# Mutating a nanobody against acyl carrier protein

The target is bacterial acyl carrier protein: METEEILRELDTIFRDILKNENIALTPATTAKDVEGWDSLTNMRLITAIEKHYNIRFGLREILKFKHVGDLCASIQAKKK

The starting nanobody, numbered sequentially along its chain, is: QVQLVESGGGLVQPGGSLRLSCAASGRLSEDDIINWVRQPPGKGLEWVSGINLYNGFAVYADSVEGRFTIIRDNDKKMVYLQMTSLKTEDTAVYYCAKDNVDDSPDEPGFDSEGQGTQVTVSS

Predicted structure:
Amino acid sequence: METEEILRELDTIFRDILKNENIALTPATTAKDVEGWDSLTNMRLITAIEKHYNIRFGLREILKFKHVGDLCASIQAKKK
Amino acid sequence: QVQLVESGGGLVQPGGSLRLSCAASGRLSEDDIINWVRQPPGKGLEWVSGINLYNGFAVYADSVEGRFTIIRDNDKKMVYLQMTSLKTEDTAVYYCAKDNVDDSPDEPGFDSEGQGTQVTVSS
């Protein structure tokens, strides 16, 4: 899958979990850029993403995500 | 370089609480990830929890989620592990450790060289 396809799907997931229809993610987006994205909602987002793509993230891997682009790259690697 | 020193362990009854401290001396990057790992008697290291110092996001092993809370205080260069509802299986030496860059995705690699702090949960 291409990064743009992943970003569009992540927009939907983020908007639903964070209850904000105005979210528009870029690879450079961080948690500080998105209202409502905190430690608790981060784990809800991760769970929803895992279910959507039928993948599993490592727990330490989750800690290392800094930008949405990191998340996209991990999704791509796991969806070969 | 950074040195991490653990403290706050002790003997508690099942259901009790303890708060462990991890004091950092030297240099921490704001992007560093600090973890708590533990070694139960006669077993290998088990990852417990981690926190990203930049954003404060925390992740927990299933065995401790809901009972343990990892907390950062960047101004004091401290990380804490607040433990509640302790069980006998939580008995271990607890270490704090900074992540290294050579990890495989699902294998912890840590550079903790301290002696740790003993937590004993017993009736």

All structures and binding effects here are computed predictions that only experiments could confirm.

## F57Y

What happens when F57Y adds a hydroxyl to one of the binder's aromatic rings?

Result: Predicted affinity decreases sharply. F57 nestles against the target's A31, W37, D38, S39 and N42, whereas the tyrosine mutant cannot be placed reliably on the target. The site may lack room for the hydroxyl, or a partner to hydrogen-bond with it. The starting design remains the baseline.

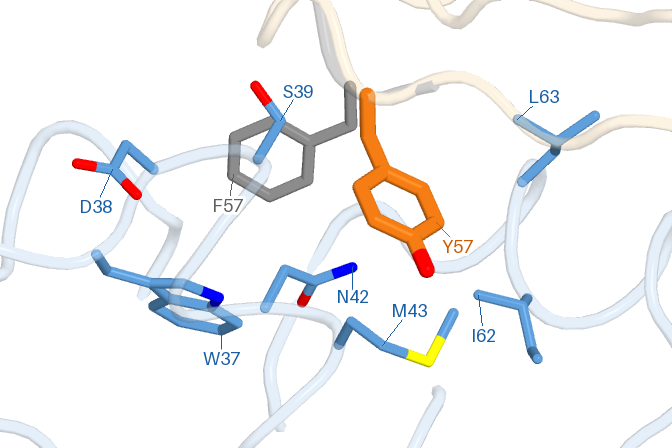
F57Y is shown with the old side chain in gray, the new one in orange, and target residues W37, D38, S39, N42, M43, I62 and L63 in blue. These views use one predicted model apiece and draw its polar contacts as dashes; the text goes by what most predictions agree on, which may be fewer bonds.

## A58K

How does the binder respond to A58K, which trades a methyl group for a long, positive side chain?

Result: The mutant scores above the baseline and takes its place. Alanine and lysine make the same backbone hydrogen bond to target S39, but elsewhere binder D99 gains a salt bridge to target K64. The benefit may therefore be indirect.

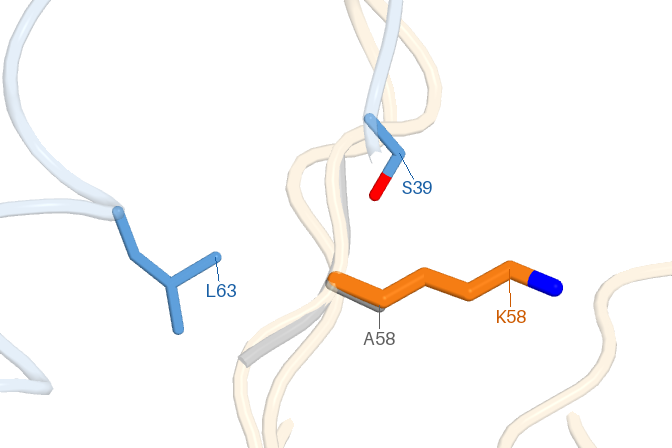
A58K appears beside target S39 and L63.

## E107G

Does it matter if E107G removes an acidic side chain altogether?

Result: Predicted affinity is essentially unchanged. In the baseline, E107 only grazes target K64, while the glycine makes a backbone hydrogen bond to target R60. The glutamate seems dispensable, but the mutation is not carried forward.

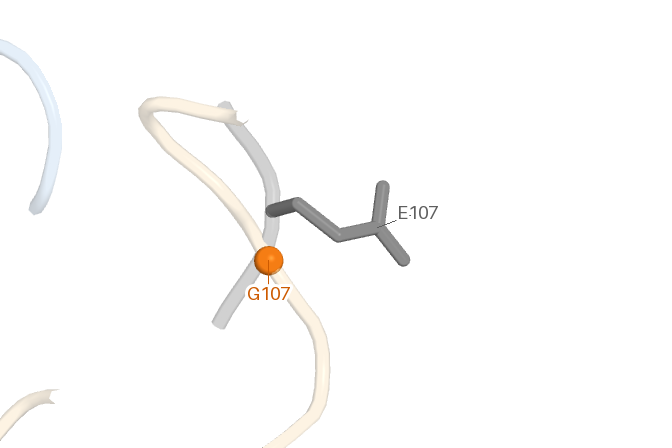
E107G is shown with no target residue near enough to draw.

## G50L

What if G50L puts a branched hydrophobic side chain where there is none?

Result: The predicted effect is strongly negative, so G50 stays. Glycine lightly brushes target L63, and leucine might seem a natural partner for that residue, yet the mutant yields no dependable model of the complex. Perhaps the space that glycine leaves is needed for the target to approach.

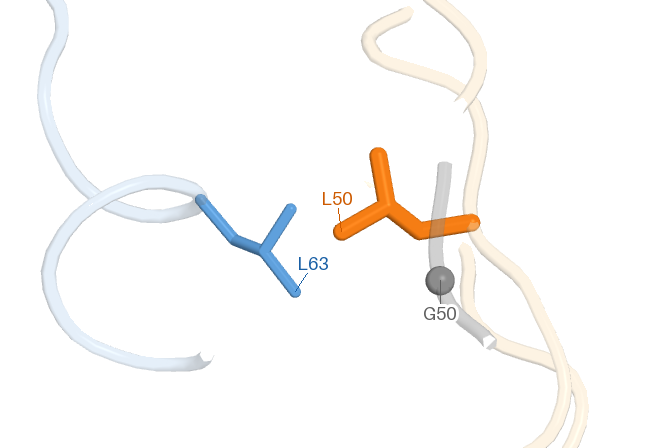
G50L is drawn next to target L63.

## G50W

How does a broad, flat ring fare at the same position in G50W?

Result: This mutant scores far below the baseline and is dropped. Glycine's slight contact with target L63 gives way to an uncertain binding arrangement. Tryptophan is larger still than leucine, so crowding is a plausible cause for both.

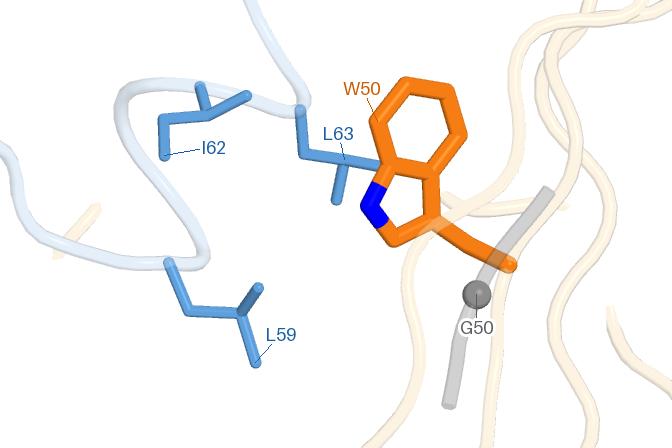
G50W is shown with target L59, I62 and L63.

## D99Y

What follows when D99Y exchanges a short acid for a neutral aromatic residue?

Result: Predicted affinity decreases greatly, and D99 is retained. The aspartate forms salt bridges with target R60 and K64, while the tyrosine mutant has no trustworthy placement. This basic patch appears to need a compact negative charge, which tyrosine cannot supply.

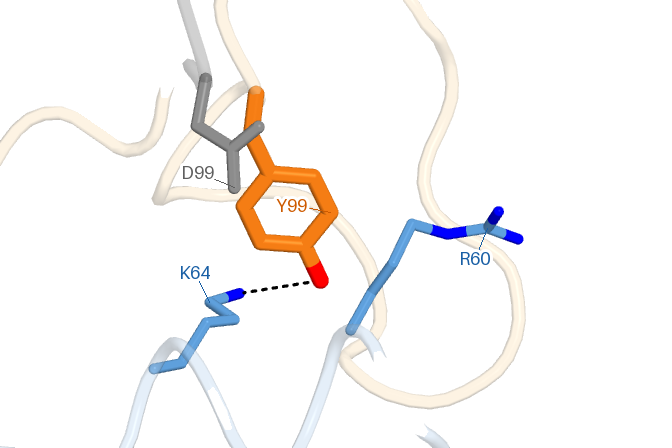
D99Y appears with target R60 and K64.

## Y54G

What is the effect of stripping away an aromatic side chain with Y54G?

Result: Predicted affinity increases, making A58K/Y54G the baseline. Y54 rests against target K32, whereas glycine has no persistent contact. Elsewhere, binder D103 gains a backbone hydrogen bond to target K64. A smaller, more flexible residue may let the binder settle differently, so a visible contact is not always worth keeping.

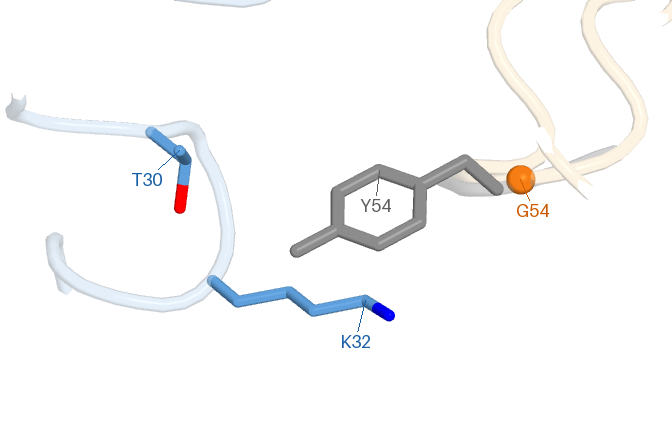
Y54G is drawn alongside target T30 and K32.

## F57H

How does the smaller, polar ring introduced by F57H compare with phenylalanine?

Result: It scores far below the baseline, which keeps F57. Histidine still lies against target W37, D38, S39 and N42, and even hydrogen-bonds to N42, but loses target A31. Binder D31 gains packing against target K66, while binder D103 loses its backbone bond to target K64. The new hydrogen bond apparently cannot make up for the fit of a nonpolar ring.

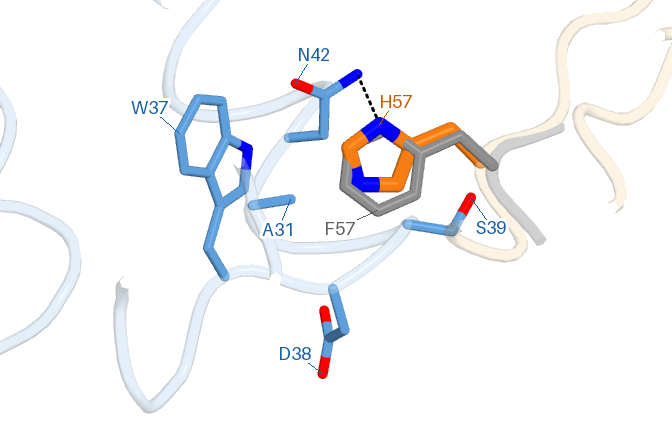
F57H is shown among target A31, W37, D38, S39 and N42.

## N100S

Does N100S, a swap of one polar side chain for a shorter one, make a difference?

Result: The predicted effect is positive, and the baseline becomes A58K/Y54G/N100S. Both residues make only glancing contact with target K64, but binder G109 picks up a backbone hydrogen bond to target R60. Serine may act by adjusting the shape of the long loop that holds both binder positions.

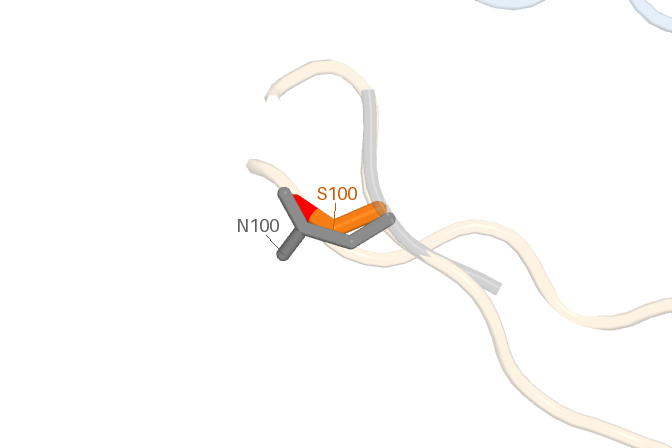
N100S is shown without target residues, as none lies close enough.

## V101F

What does enlarging a hydrophobic side chain through V101F do?

Result: Predicted affinity decreases, so valine stays. V101 sits against target K64, whereas phenylalanine merely skims K64 and K66. Valine probably fits along the lysine's hydrocarbon stem in a way the larger ring cannot.

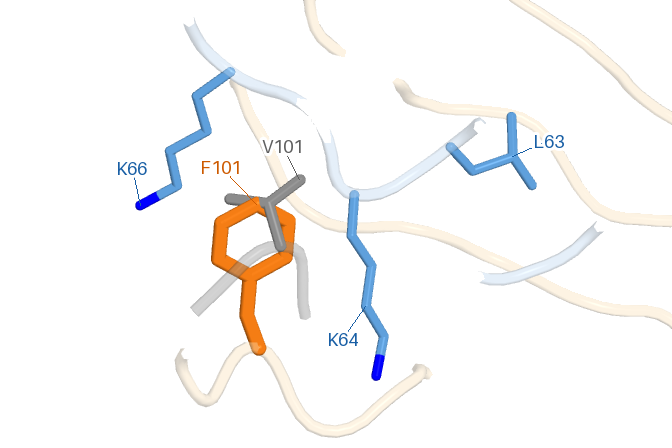
V101F appears near target L63, K64 and K66.

## F57Q

Suppose F57Q replaces the ring with a flexible amide: how does the design fare?

Result: The predicted effect is strongly negative, and the mutation is discarded. Where phenylalanine fits the patch around target W37, glutamine leaves the complex without a reliable model. Tyrosine, histidine and glutamine all add polarity and alter shape, suggesting that this site favors a plain hydrophobic ring.

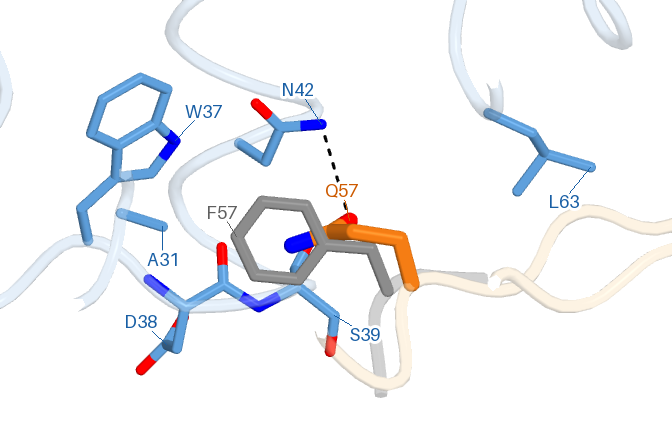
F57Q is drawn with target A31, W37, D38, S39, N42 and L63.

## G50R

What about G50R, which introduces a long, flexible, charged side chain?

Result: The mutant scores far below the baseline, and glycine is kept. G50 only just reaches target L63, and with arginine no convincing bound arrangement emerges. Charge may add to the difficulty, but bulk is what arginine shares with leucine and tryptophan.

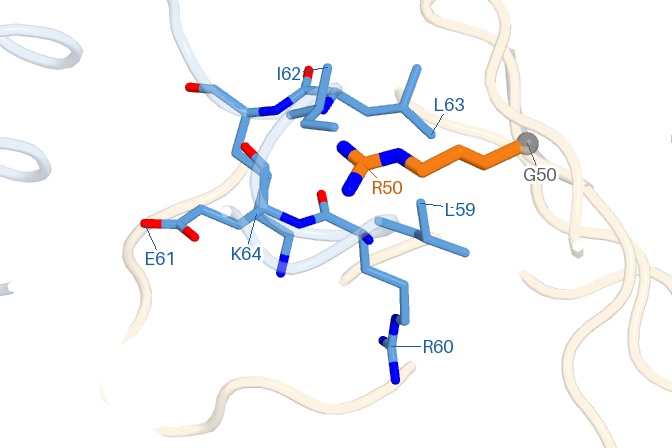
G50R is laid onto the earlier design's pose, beside target L59, R60, E61, I62, L63 and K64.

## P108E

Is the binder sensitive to P108E, which exchanges a rigid proline for a flexible acid?

Result: The predicted effect is about neutral, and P108 remains. Either residue hydrogen-bonds to target R60 through the backbone, which may explain why the identity of the side chain matters so little in this swap.

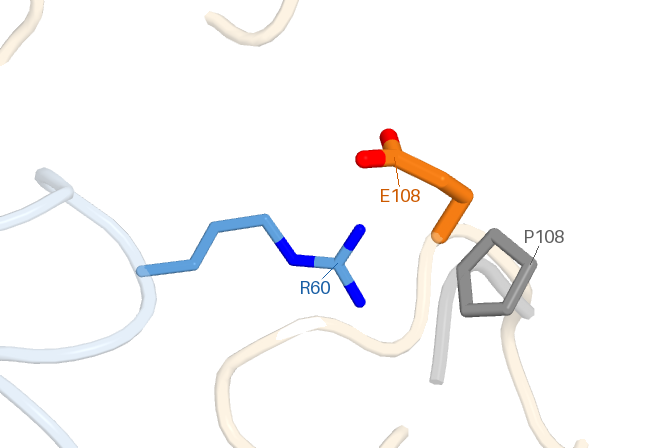
P108E is shown next to target R60.

## V59E

How does the design take a negative charge in place of a small hydrophobic residue, as in V59E?

Result: Predicted affinity decreases steeply, so the baseline stands. Binder V59 presses against target L59, I62 and L63, and glutamate loses the I62 contact. Burying a charge among these nonpolar side chains is probably costly.

The changes also spread. Binder D31 trades its salt bridge with target K66 for packing, and binder V101 and P105 lose their packing against target K64 and E61, respectively. A new salt bridge from binder D103 to target K64 evidently does not compensate.

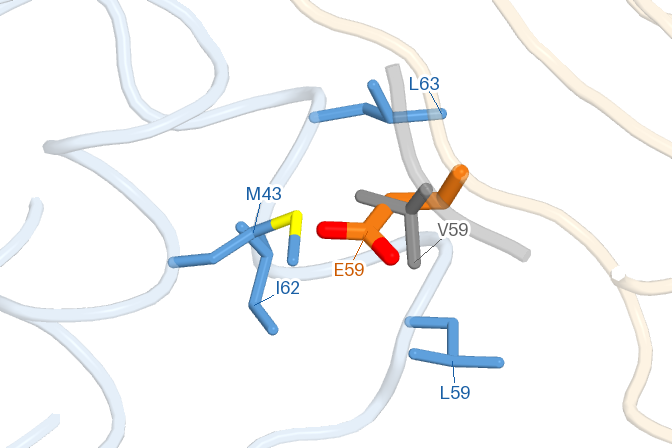
V59E appears with target M43, L59, I62 and L63.

## G50Y

Where does G50Y, with its hydroxyl-bearing ring, leave the design?

Result: It scores far below the baseline and is set aside. Glycine's faint contact with target L63 is replaced by no well-defined binding mode. Aliphatic, aromatic and charged replacements now agree, pointing to a lack of space or a need for glycine's backbone flexibility.

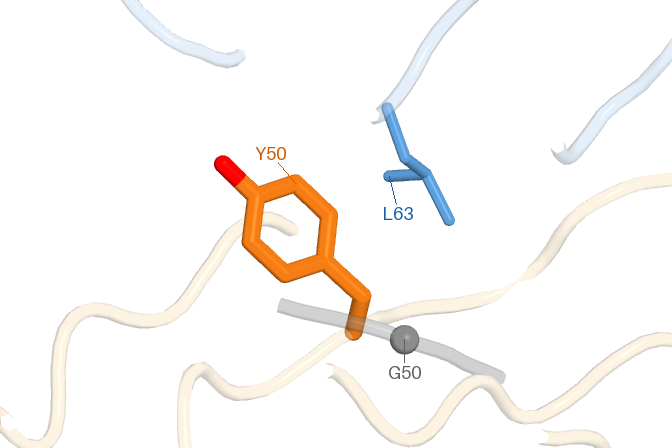
G50Y is drawn beside target L63.

## S104E

What comes of lengthening a small polar residue into an acid with S104E?

Result: The mutant scores roughly level with the baseline, so S104 stays. Serine has marginal contact with target K64, and glutamate makes a backbone hydrogen bond to it. No salt bridge appears, so the added charge seems to go unused.

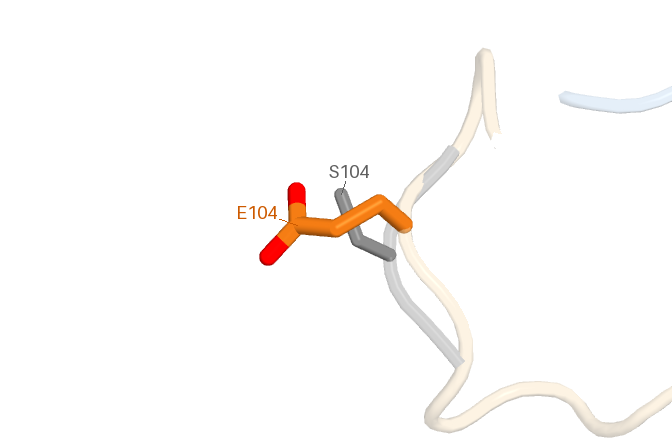
S104E is shown with no target residue within drawing range.

## F110W

How does F110W, which expands one aromatic side chain into another, affect the binder?

Result: Predicted affinity decreases, and F110 is retained. Both rings lie against target R60. With tryptophan, binder V101 gains contact with target K66, but binder G109 loses its backbone hydrogen bond to R60. The larger ring may nudge the neighboring backbone out of position.

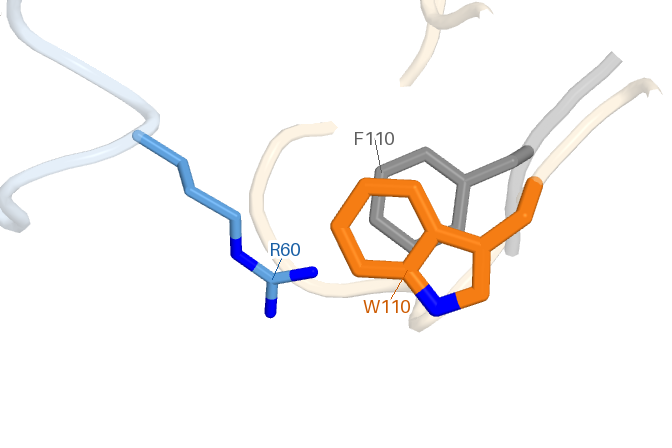
F110W appears alongside target R60.

## A58K/Y54G/N100S

The best design overall carries A58K/Y54G/N100S. It scores far above the starting nanobody, and its interface is predicted with confidence.

Its sequence is: QVQLVESGGGLVQPGGSLRLSCAASGRLSEDDIINWVRQPPGKGLEWVSGINLGNGFKVYADSVEGRFTIIRDNDKKMVYLQMTSLKTEDTAVYYCAKDSVDDSPDEPGFDSEGQGTQVTVSS

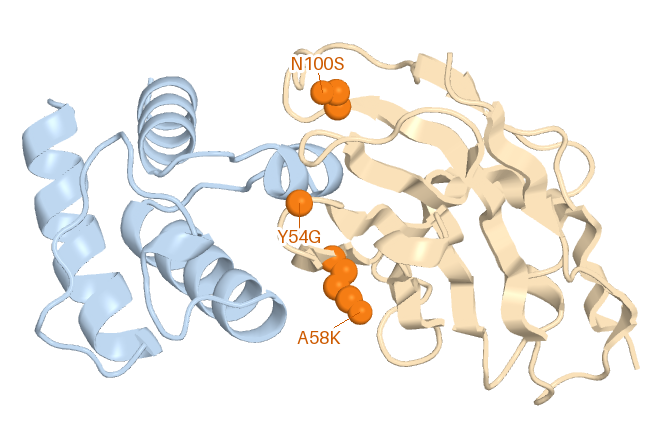
The whole final complex is shown with the target in pale blue, the binder in pale orange, and the side chains changed by A58K/Y54G/N100S as orange spheres.

## What does this target want from a binder?

The predictions favor a closely fitted hydrophobic center. Binder position 57 prefers phenylalanine against the target patch around W37, and position 59 suits a nonpolar residue such as valine against target L59, I62 and L63. Binder position 50 does best as glycine, although only much larger replacements are tested. Binder I33 and W47 add packing, and N52 hydrogen-bonds to the backbone of target L63, but no mutant probes their importance.

The target's basic residues call for both charge and shape. The models favor an acid at binder position 99 to bridge target R60 and K64, with valine at 101 against K64 and phenylalanine at 110 against R60. Binder P108 and G109 hold R60 through backbone hydrogen bonds, while binder D31 pairs with target K66.

The predicted gains come from lysine at binder position 58, glycine at 54 and serine at 100, each accompanied by a new contact elsewhere in the interface. The changes to avoid, according to the predictions, are bulk at 50, polar replacements at 57, a negative charge at 59, loss of the acid at 99, and larger side chains at 101 and 110.